Scientist: The target is bacterial D-aminoacyl-tRNA deacylase: MKALVQRVSEASVTVEAESYHAAIGPGLCVLLGVEQGDTSEDAAWIAGKLARLRIFRDDEDRMNRSVQDISGEILLISQFTLAGDCRKGNRPSFVRAAPPELGAPLYEEVASHLREKYALPVKMGRFGAMMQVALINDGPVTLMVERTPGS

The starting minibinder is: MSFKEKGEKLYELFVKFLESQGKKVKMLNGVPIEYQDEDGNRIKEFSVMFSANGEIIYFVLTQNQEGNYTLQIESKDFELIIKAKSLEVN

Here is the predicted structure of the unmutated complex.
């Protein structure tokens, strides 16, 4: 399971066909790639990493704060292109992406862990829709968080 | 025409082609986005996961920082990759 994490001052998702809109202020915009073979344990591990990443600045301008410490929000978006062998400008293969019947439940489990265990506000995209995502990077700070099965 | 509009039109053309071949197409997920990767590269991406008669197909258009396009269309048994310096869709 892979998560591309971007520190944002704001982010939003719109699904015009459903008149759906969700937005966050300061926090994380997270693109989540669920892979074939991912489990509920992988979802829990990724959620814990997202909640505890120290990428927000403290009073001394050091990256010592988590999204939890700043009382920030998370926008969580399902993105299949992060699954498998995704590489910069190289020929990626997406056939390792989880099918919807696996991907959608695990995507929801990540959100549930963030809300229930870490008390974080989580806004979500709409699985099965054409989404429009907008964000304002804060920094920028971008990093990949990943858990491979059997590692 | 914006990158997103080019992606949408190419996707619509590909769907029309599949439908002309008797395929029933269902869009499963789509995430047009511009983001910065871990190495600081700005990536424009138009991505759709869809099914054609139950076969899952991935449609991914990217534009790198140099303005070069890559279109990748992939399933378990099929792969098409097109690279171009320019893209015009009518």
């Amino acid at each position: 399971m892979k998560a591309l994490v971007q520190r944002v001052s704001e982010a939003s998702v719109t699904v015009e066909a459903e008149s759906y809109h969700a937005a966050i202020g300061p926090g994380l915009c997270v693109l989540l790639g669920v892979e074939q073979g991912d489990t509920s344990e992988d979802a829990a591990w990724i959620a814990g990493k997202l909640a505890r990443l120290r990428i927000f600045r403290d009073d001394e301008d050091r990256m010592n704060r988590s999204v939890q410490d700043i009382s920030g929000e998370i926008l969580l978006i399902s993105q299949f292109t992060l699954a498998g062998d995704c590489r910069k400008g190289n020929r990626p293969s997406f056939v390792r992406a989880a099918p919807p019947e696996l991907g959608a439940p695990l995507y929801e489990e990540v959100a549930s862990h963030l809300r229930e265990k870490y008390a974080l506000p989580v806004k979500m995209g709409r699985f099965g829709a054409m989404m429009q995502v907008a964000l304002i990077n804060d920094g920028p700070v971008t990093l990949m968080v990943e858990r491979t099965p059997g590692s | 025409m914006s990158f997103k509009e080019k992606g949408e039109k190419l996707y619509e053309l590909f769907v029309k082609f599949l439908e002309s071949q008797g395929k029933k197409v269902k869009m499963l997920n789509g995430v047009p986005i511009e983001y910065q990767d871990e190495d600081g590269n700005r990536i424009k991406e138009f991505s759709v996961m869809f099914s054609a008669n139950g076969e899952i197909i991935y449609f991914v258009l990217t534009q790198n920082q140099e303005g070069n396009y890559t279109l990748q269309i992939e399933s378990k048994d099929f792969e098409l990759i097109i690279k171009a310096k320019s893209l015009e869709v009518n």

Colleague: All structures and binding outcomes here are a model's predictions, not laboratory measurements.

Scientist: The first mutant is M27I+F46V. Both original residues touch the target's Met130, and Met27 also meets its Ala129. What happens?

Colleague: It is a better predicted binder and becomes the parent for further edits. Ile27 keeps both contacts, while Val46 loses touch. The binder's helix now engages target Gln132 through Glu8 and Met130 through Tyr11, which may explain the gain.

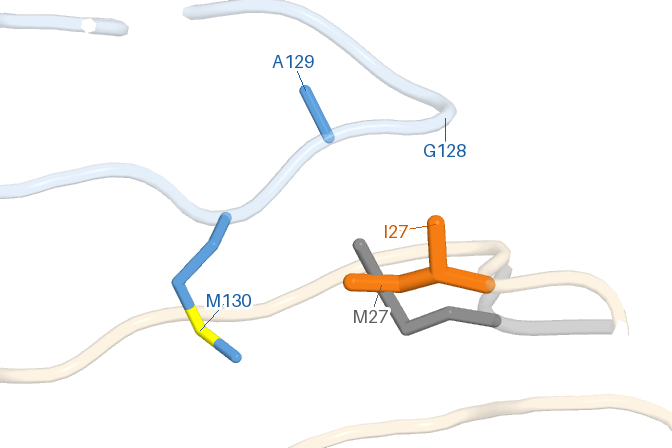
M27I is shown with the old side chain gray, the new one orange, and target Gly128, Ala129 and Met130 blue. In every panel, a dashed line is a polar contact in that particular model; some don't hold up in repeat predictions, and the text doesn't count them.

Scientist: What about G30M+D37Q? Gly30 forms backbone hydrogen bonds with target Ala129 and Met131, and Asp37 grazes Thr142.

Colleague: The mutant is far less likely to bind, by the model, which cannot place it reliably. Perhaps the closely paired backbones leave no room for methionine, though D37Q could contribute.

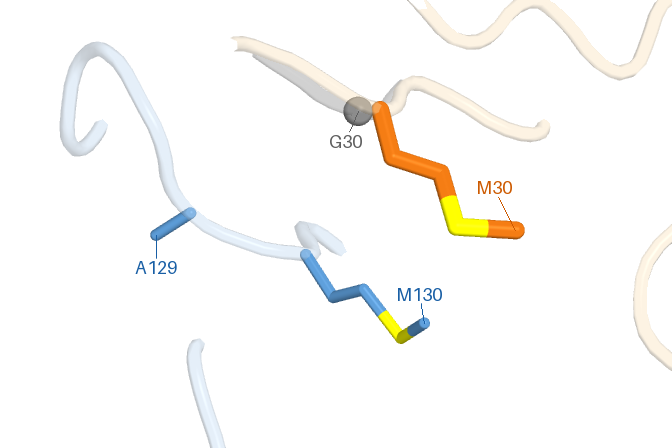
G30M is shown beside target Ala129 and Met130.

Scientist: And N29Q+E34L? Asn29 sits loosely among target residues including Ser78 and Phe127, while Glu34 brushes Leu135.

Colleague: This pair is predicted to be very harmful. No dependable complex emerges, so there are no contacts to explain why.

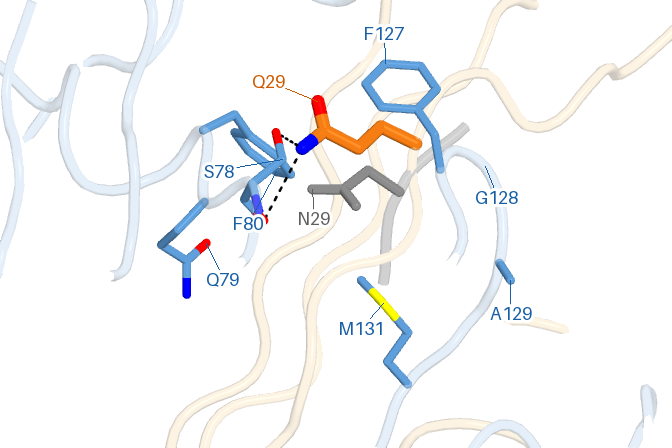
N29Q appears with target residues including Ser78, Phe80 and Phe127.

Scientist: In E45N+Y58F, Glu45 hydrogen-bonds to target Gln79 and Thr81, and Tyr58 lies against Phe80, Phe94 and Val95. How does it fare?

Colleague: It is about as likely to bind, by the model, so the parent stays. Asn45 loses those bonds, while Phe58 keeps the hydrophobic patch and adds target Ala97. Either both edits matter little or they offset each other.

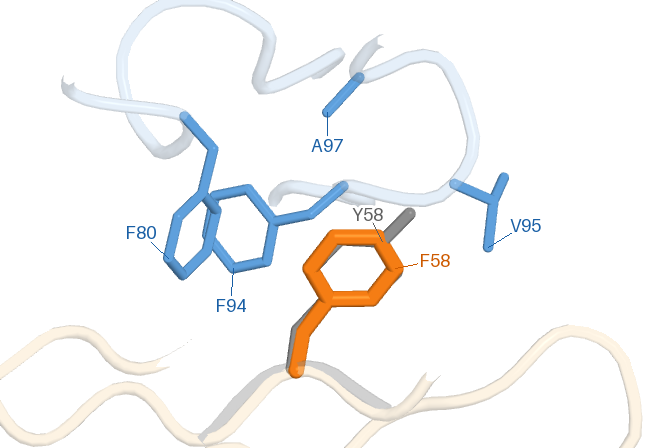
Y58F is drawn with target Phe80, Phe94, Val95 and Ala97.

Scientist: How about N29L+Y58F, pairing that same ring change with an edit to the loosely seated Asn29?

Colleague: That is predicted to be helpful, and both edits carry forward. Leu29 nestles against target Ser78 and Phe127, and Phe58 again reaches Ala97. Leucine plausibly suits the aromatic neighbor better than an amide does, although its effect is not isolated.

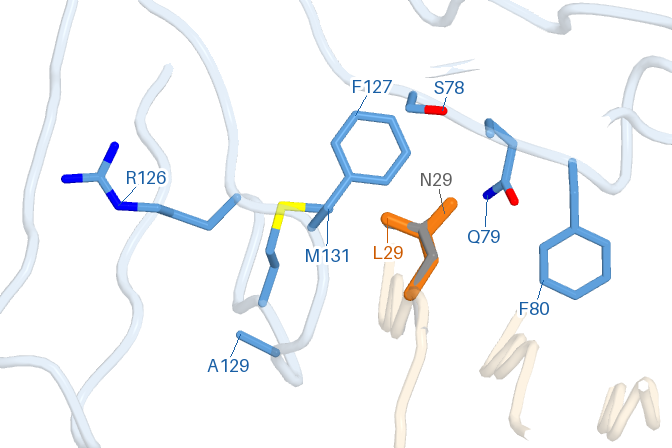
N29L is shown among target residues including Ser78, Phe127 and Met131.

Scientist: Take L28T+E74M. Leu28 touches target Pro100 and pairs with Gly128's backbone. Glu74 hydrogen-bonds to target Ser93 and Phe94's backbone, and touches Val95.

Colleague: It is a much poorer predicted binder. Thr28 keeps its predecessor's contacts, but Met74 loses the hydrogen bonds, and both it and binder Phe58 leave target Val95. Those losses may contribute, but the two edits cannot be separated.

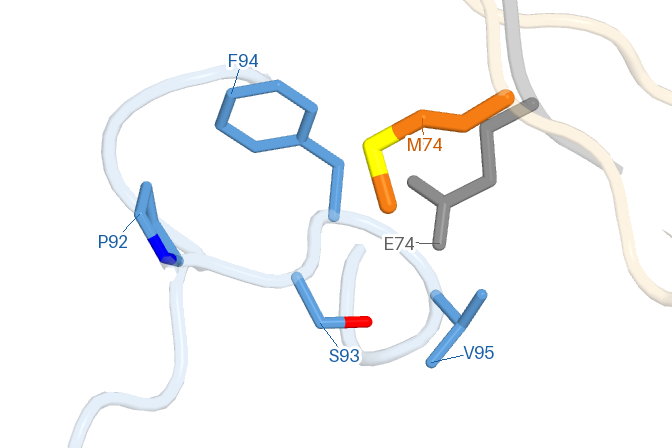
E74M appears beside target Pro92, Ser93, Phe94 and Val95.

Scientist: What of V31T+E74L? Val31 rests against target Gln79 and Met131, and Glu74 has those same loop contacts.

Colleague: By the model, it is less likely to bind. Thr31 adds a hydrogen bond to target Ser78's backbone, but Leu74 touches only Phe94, and binder Gln72 loses its bond to Pro92. A greasy side chain may suit that loop's polar backbone poorly.

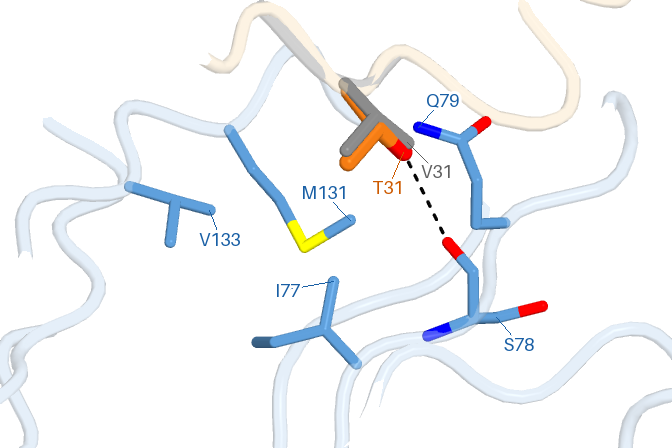
V31T is drawn with target residues including Ser78, Gln79 and Met131.

Scientist: And L28Y+V31Q, replacing the leucine against target Pro100 and the valine against Gln79 and Met131?

Colleague: The combination is predicted to be very harmful. Tyr28 retains its contacts and Gln31 bonds to target Ser78's backbone, but binder Gly30 loses its backbone bond to Ala129. The larger side chains may disturb the strand pairing.

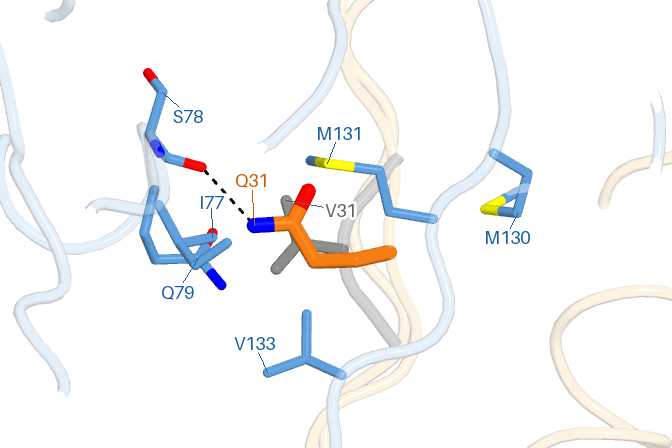
V31Q appears among target residues including Ile77, Ser78 and Met131.

Scientist: Consider P32V+E74Q. Pro32 lies against target Met130 and Met131, while Glu74 bonds to Ser93 and Phe94.

Colleague: This mutant is more likely to bind, by the model, and becomes the parent. Val32 touches target Met130 and Gln132 and forms backbone hydrogen bonds with Met131 and Val133. Proline lacks a backbone NH, so replacing it probably extends the strand pairing. Gln74 may also help, bonding to the backbone of target Pro92 and Phe94.

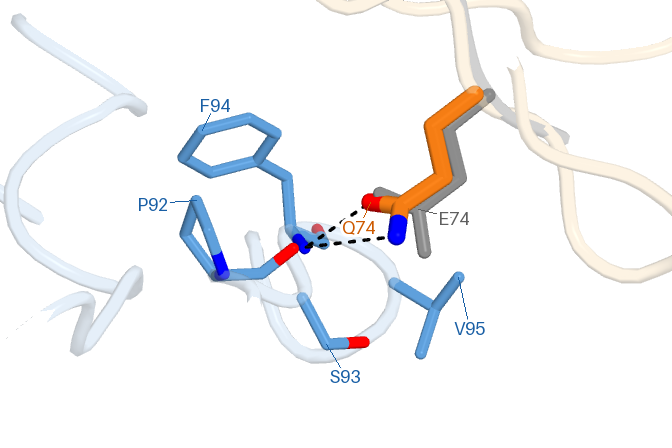
E74Q is shown with target Pro92, Ser93, Phe94 and Val95.

Scientist: What does E38S+Q72F do? Glu38 contacts target Met144. Gln72 touches target Pro92 and Phe94 and bonds to the proline's backbone.

Colleague: It is predicted to be harmless but no improvement, so the parent stands. Ser38 makes only glancing contacts, and Phe72 keeps both neighbors without the hydrogen bond, which seems dispensable.

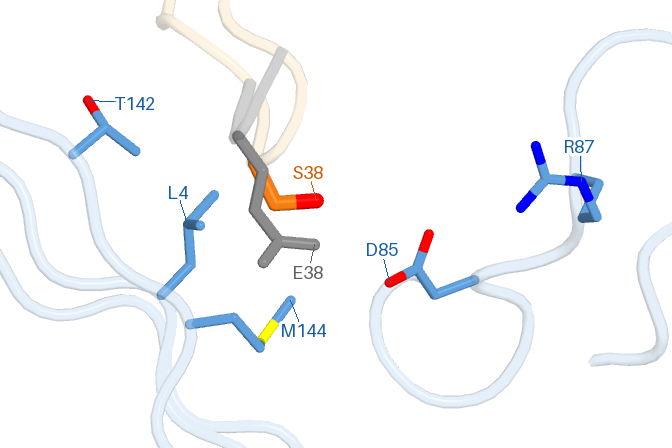
E38S is drawn near target residues including Thr142 and Met144.

Scientist: And V32D+Q72Y? Val32 pairs with the target's strand and touches Met130 and Gln132, while Gln72 meets Pro92 and Phe94.

Colleague: It is a comparable predicted binder, and the parent is kept. Asp32 leaves target Met130 but preserves both backbone bonds, suggesting that backbone matters more than side chain here. Tyr72 stays against the same two residues.

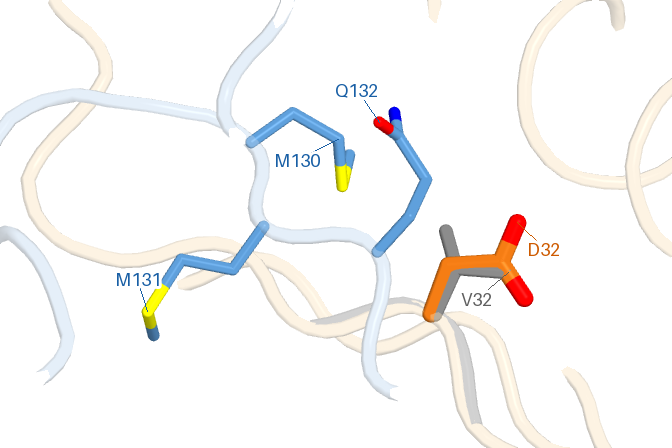
V32D appears beside target Met130, Met131 and Gln132.

Scientist: In K4H+Q74T, Lys4 hydrogen-bonds to target Gln132, and Gln74 to Pro92 and Phe94. What follows?

Colleague: Predicted binding hardly changes, and the parent remains. His4 has no lasting contact and Thr74 only skims the loop. Those bonds therefore look optional, so lost hydrogen bonds alone probably don't explain the Met74 and Leu74 mutants.

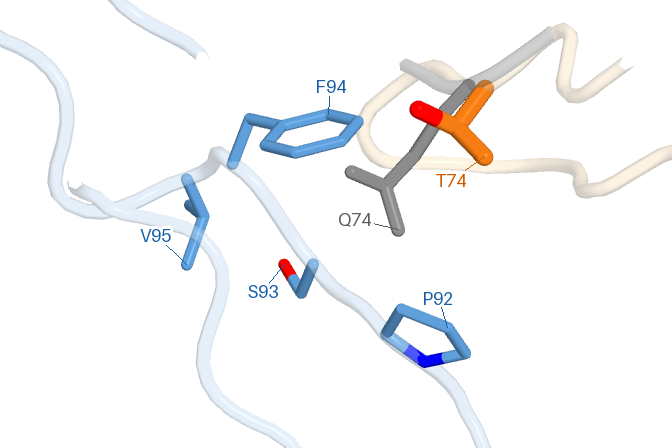
Q74T is drawn with target Pro92, Ser93, Phe94 and Val95.

Scientist: How about V31Y+E45M? Val31 touches target Gln79, and Glu45 bonds to Gln79 and Thr81.

Colleague: That gives a poorer predicted binder. Tyr31 gains hydrogen bonds to target Phe80 and Thr81, while Met45 simply leans on Thr81. Meanwhile, binder Glu8 and Val32 lose target Gln132, and Tyr11 lets go of Met130. The bulky ring may gain its contacts at their expense.

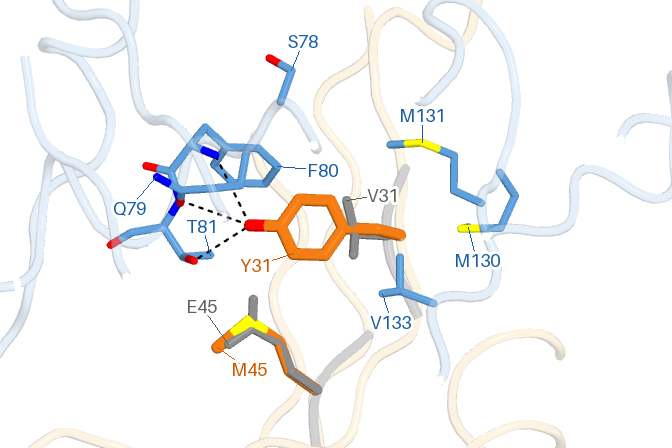
V31Y+E45M is shown with target residues including Gln79, Phe80 and Thr81.

Scientist: And E38V+E45N, changing the glutamates that meet target Met144 and bond to Gln79 and Thr81?

Colleague: The edits are predicted to be harmless, though neither carries forward. Val38 still reaches Met144, and Asn45 again gives up the hydrogen bonds, which apparently contribute little.

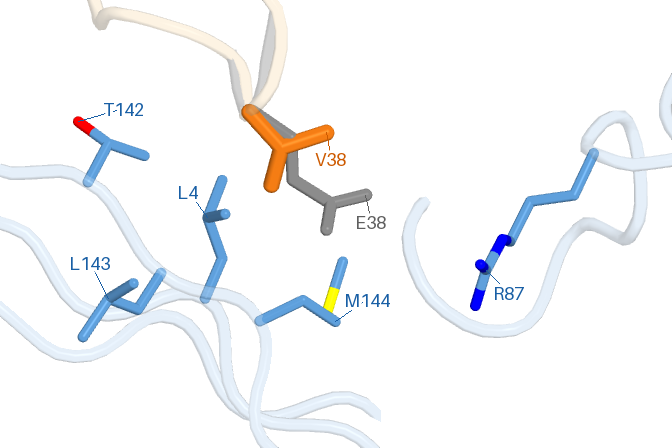
E38V appears near target residues including Leu143 and Met144.

Scientist: What about E8M+D39N? Glu8 bonds to target Gln132, and Asp39 has no consistent partner.

Colleague: By the model, it is about as likely to bind, leaving the parent in place. Met8 swaps the bond for a nonpolar contact with target Met130, perhaps an even trade. Asn39 stays uninvolved.

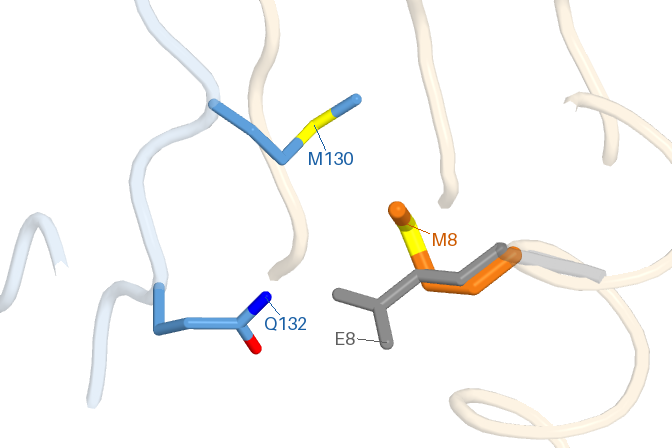
E8M is shown beside target Met130 and Gln132.

Scientist: And E34L+E79I? Glu34 lightly meets target Val133 and Leu135, and binder Glu79 forms a salt bridge with target Arg91.

Colleague: The pair is predicted to be harmful. Ile79 touches Arg91 but cannot complement its charge, a plausible cost. Leu34 remains peripheral, yet binder Gln36 and Arg42 lose their bonds to target Thr142 and Asn137, so E34L may share responsibility.

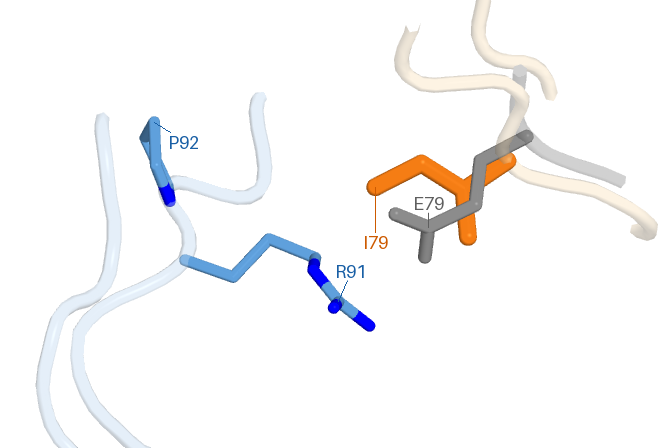
E79I is drawn with target Arg91 and Pro92.

Scientist: Which design comes out best overall?

Colleague: The parent carrying M27I+N29L+P32V+F46V+Y58F+E74Q, a far better predicted binder than the start. Its sequence is: MSFKEKGEKLYELFVKFLESQGKKVKILLGVVIEYQDEDGNRIKEVSVMFSANGEIIFFVLTQNQEGNYTLQIQSKDFELIIKAKSLEVN

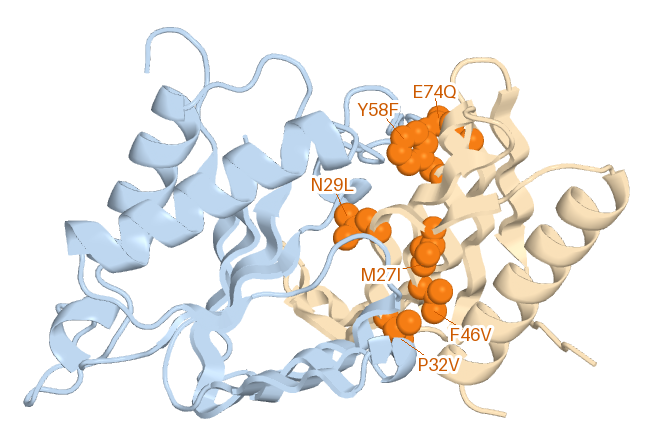
The final complex shows the target in pale blue and the binder in pale orange, with side chains changed from the start as orange spheres.

Scientist: So what does this target want from a binder?

Colleague: The predictions favor a strand whose backbone, at binder positions 28, 30 and 32, pairs with the target's Gly128 to Val133 stretch. That means glycine at 30 and a backbone NH at 32, where valine or aspartate serves. Alongside, they favor moderate hydrophobic side chains: binder Ile27 against target Met130, Leu28 against Pro100, Leu29 against Phe127, and Val31 against Gln79.

Binder Phe58 and Val60 cover the target's Phe80 and Phe94 with nonpolar surface, and an acid at binder position 79 complements target Arg91. Binder positions 4, 8, 38, 39 and 72 appear more forgiving, and 45 accepts asparagine.

The predictions discourage replacing the binder's Gly30 or Leu28, making 31 larger or polar, and putting greasy residues at 34, 74 or 79. Each warning rests on paired edits, so blame on any one position remains an inference.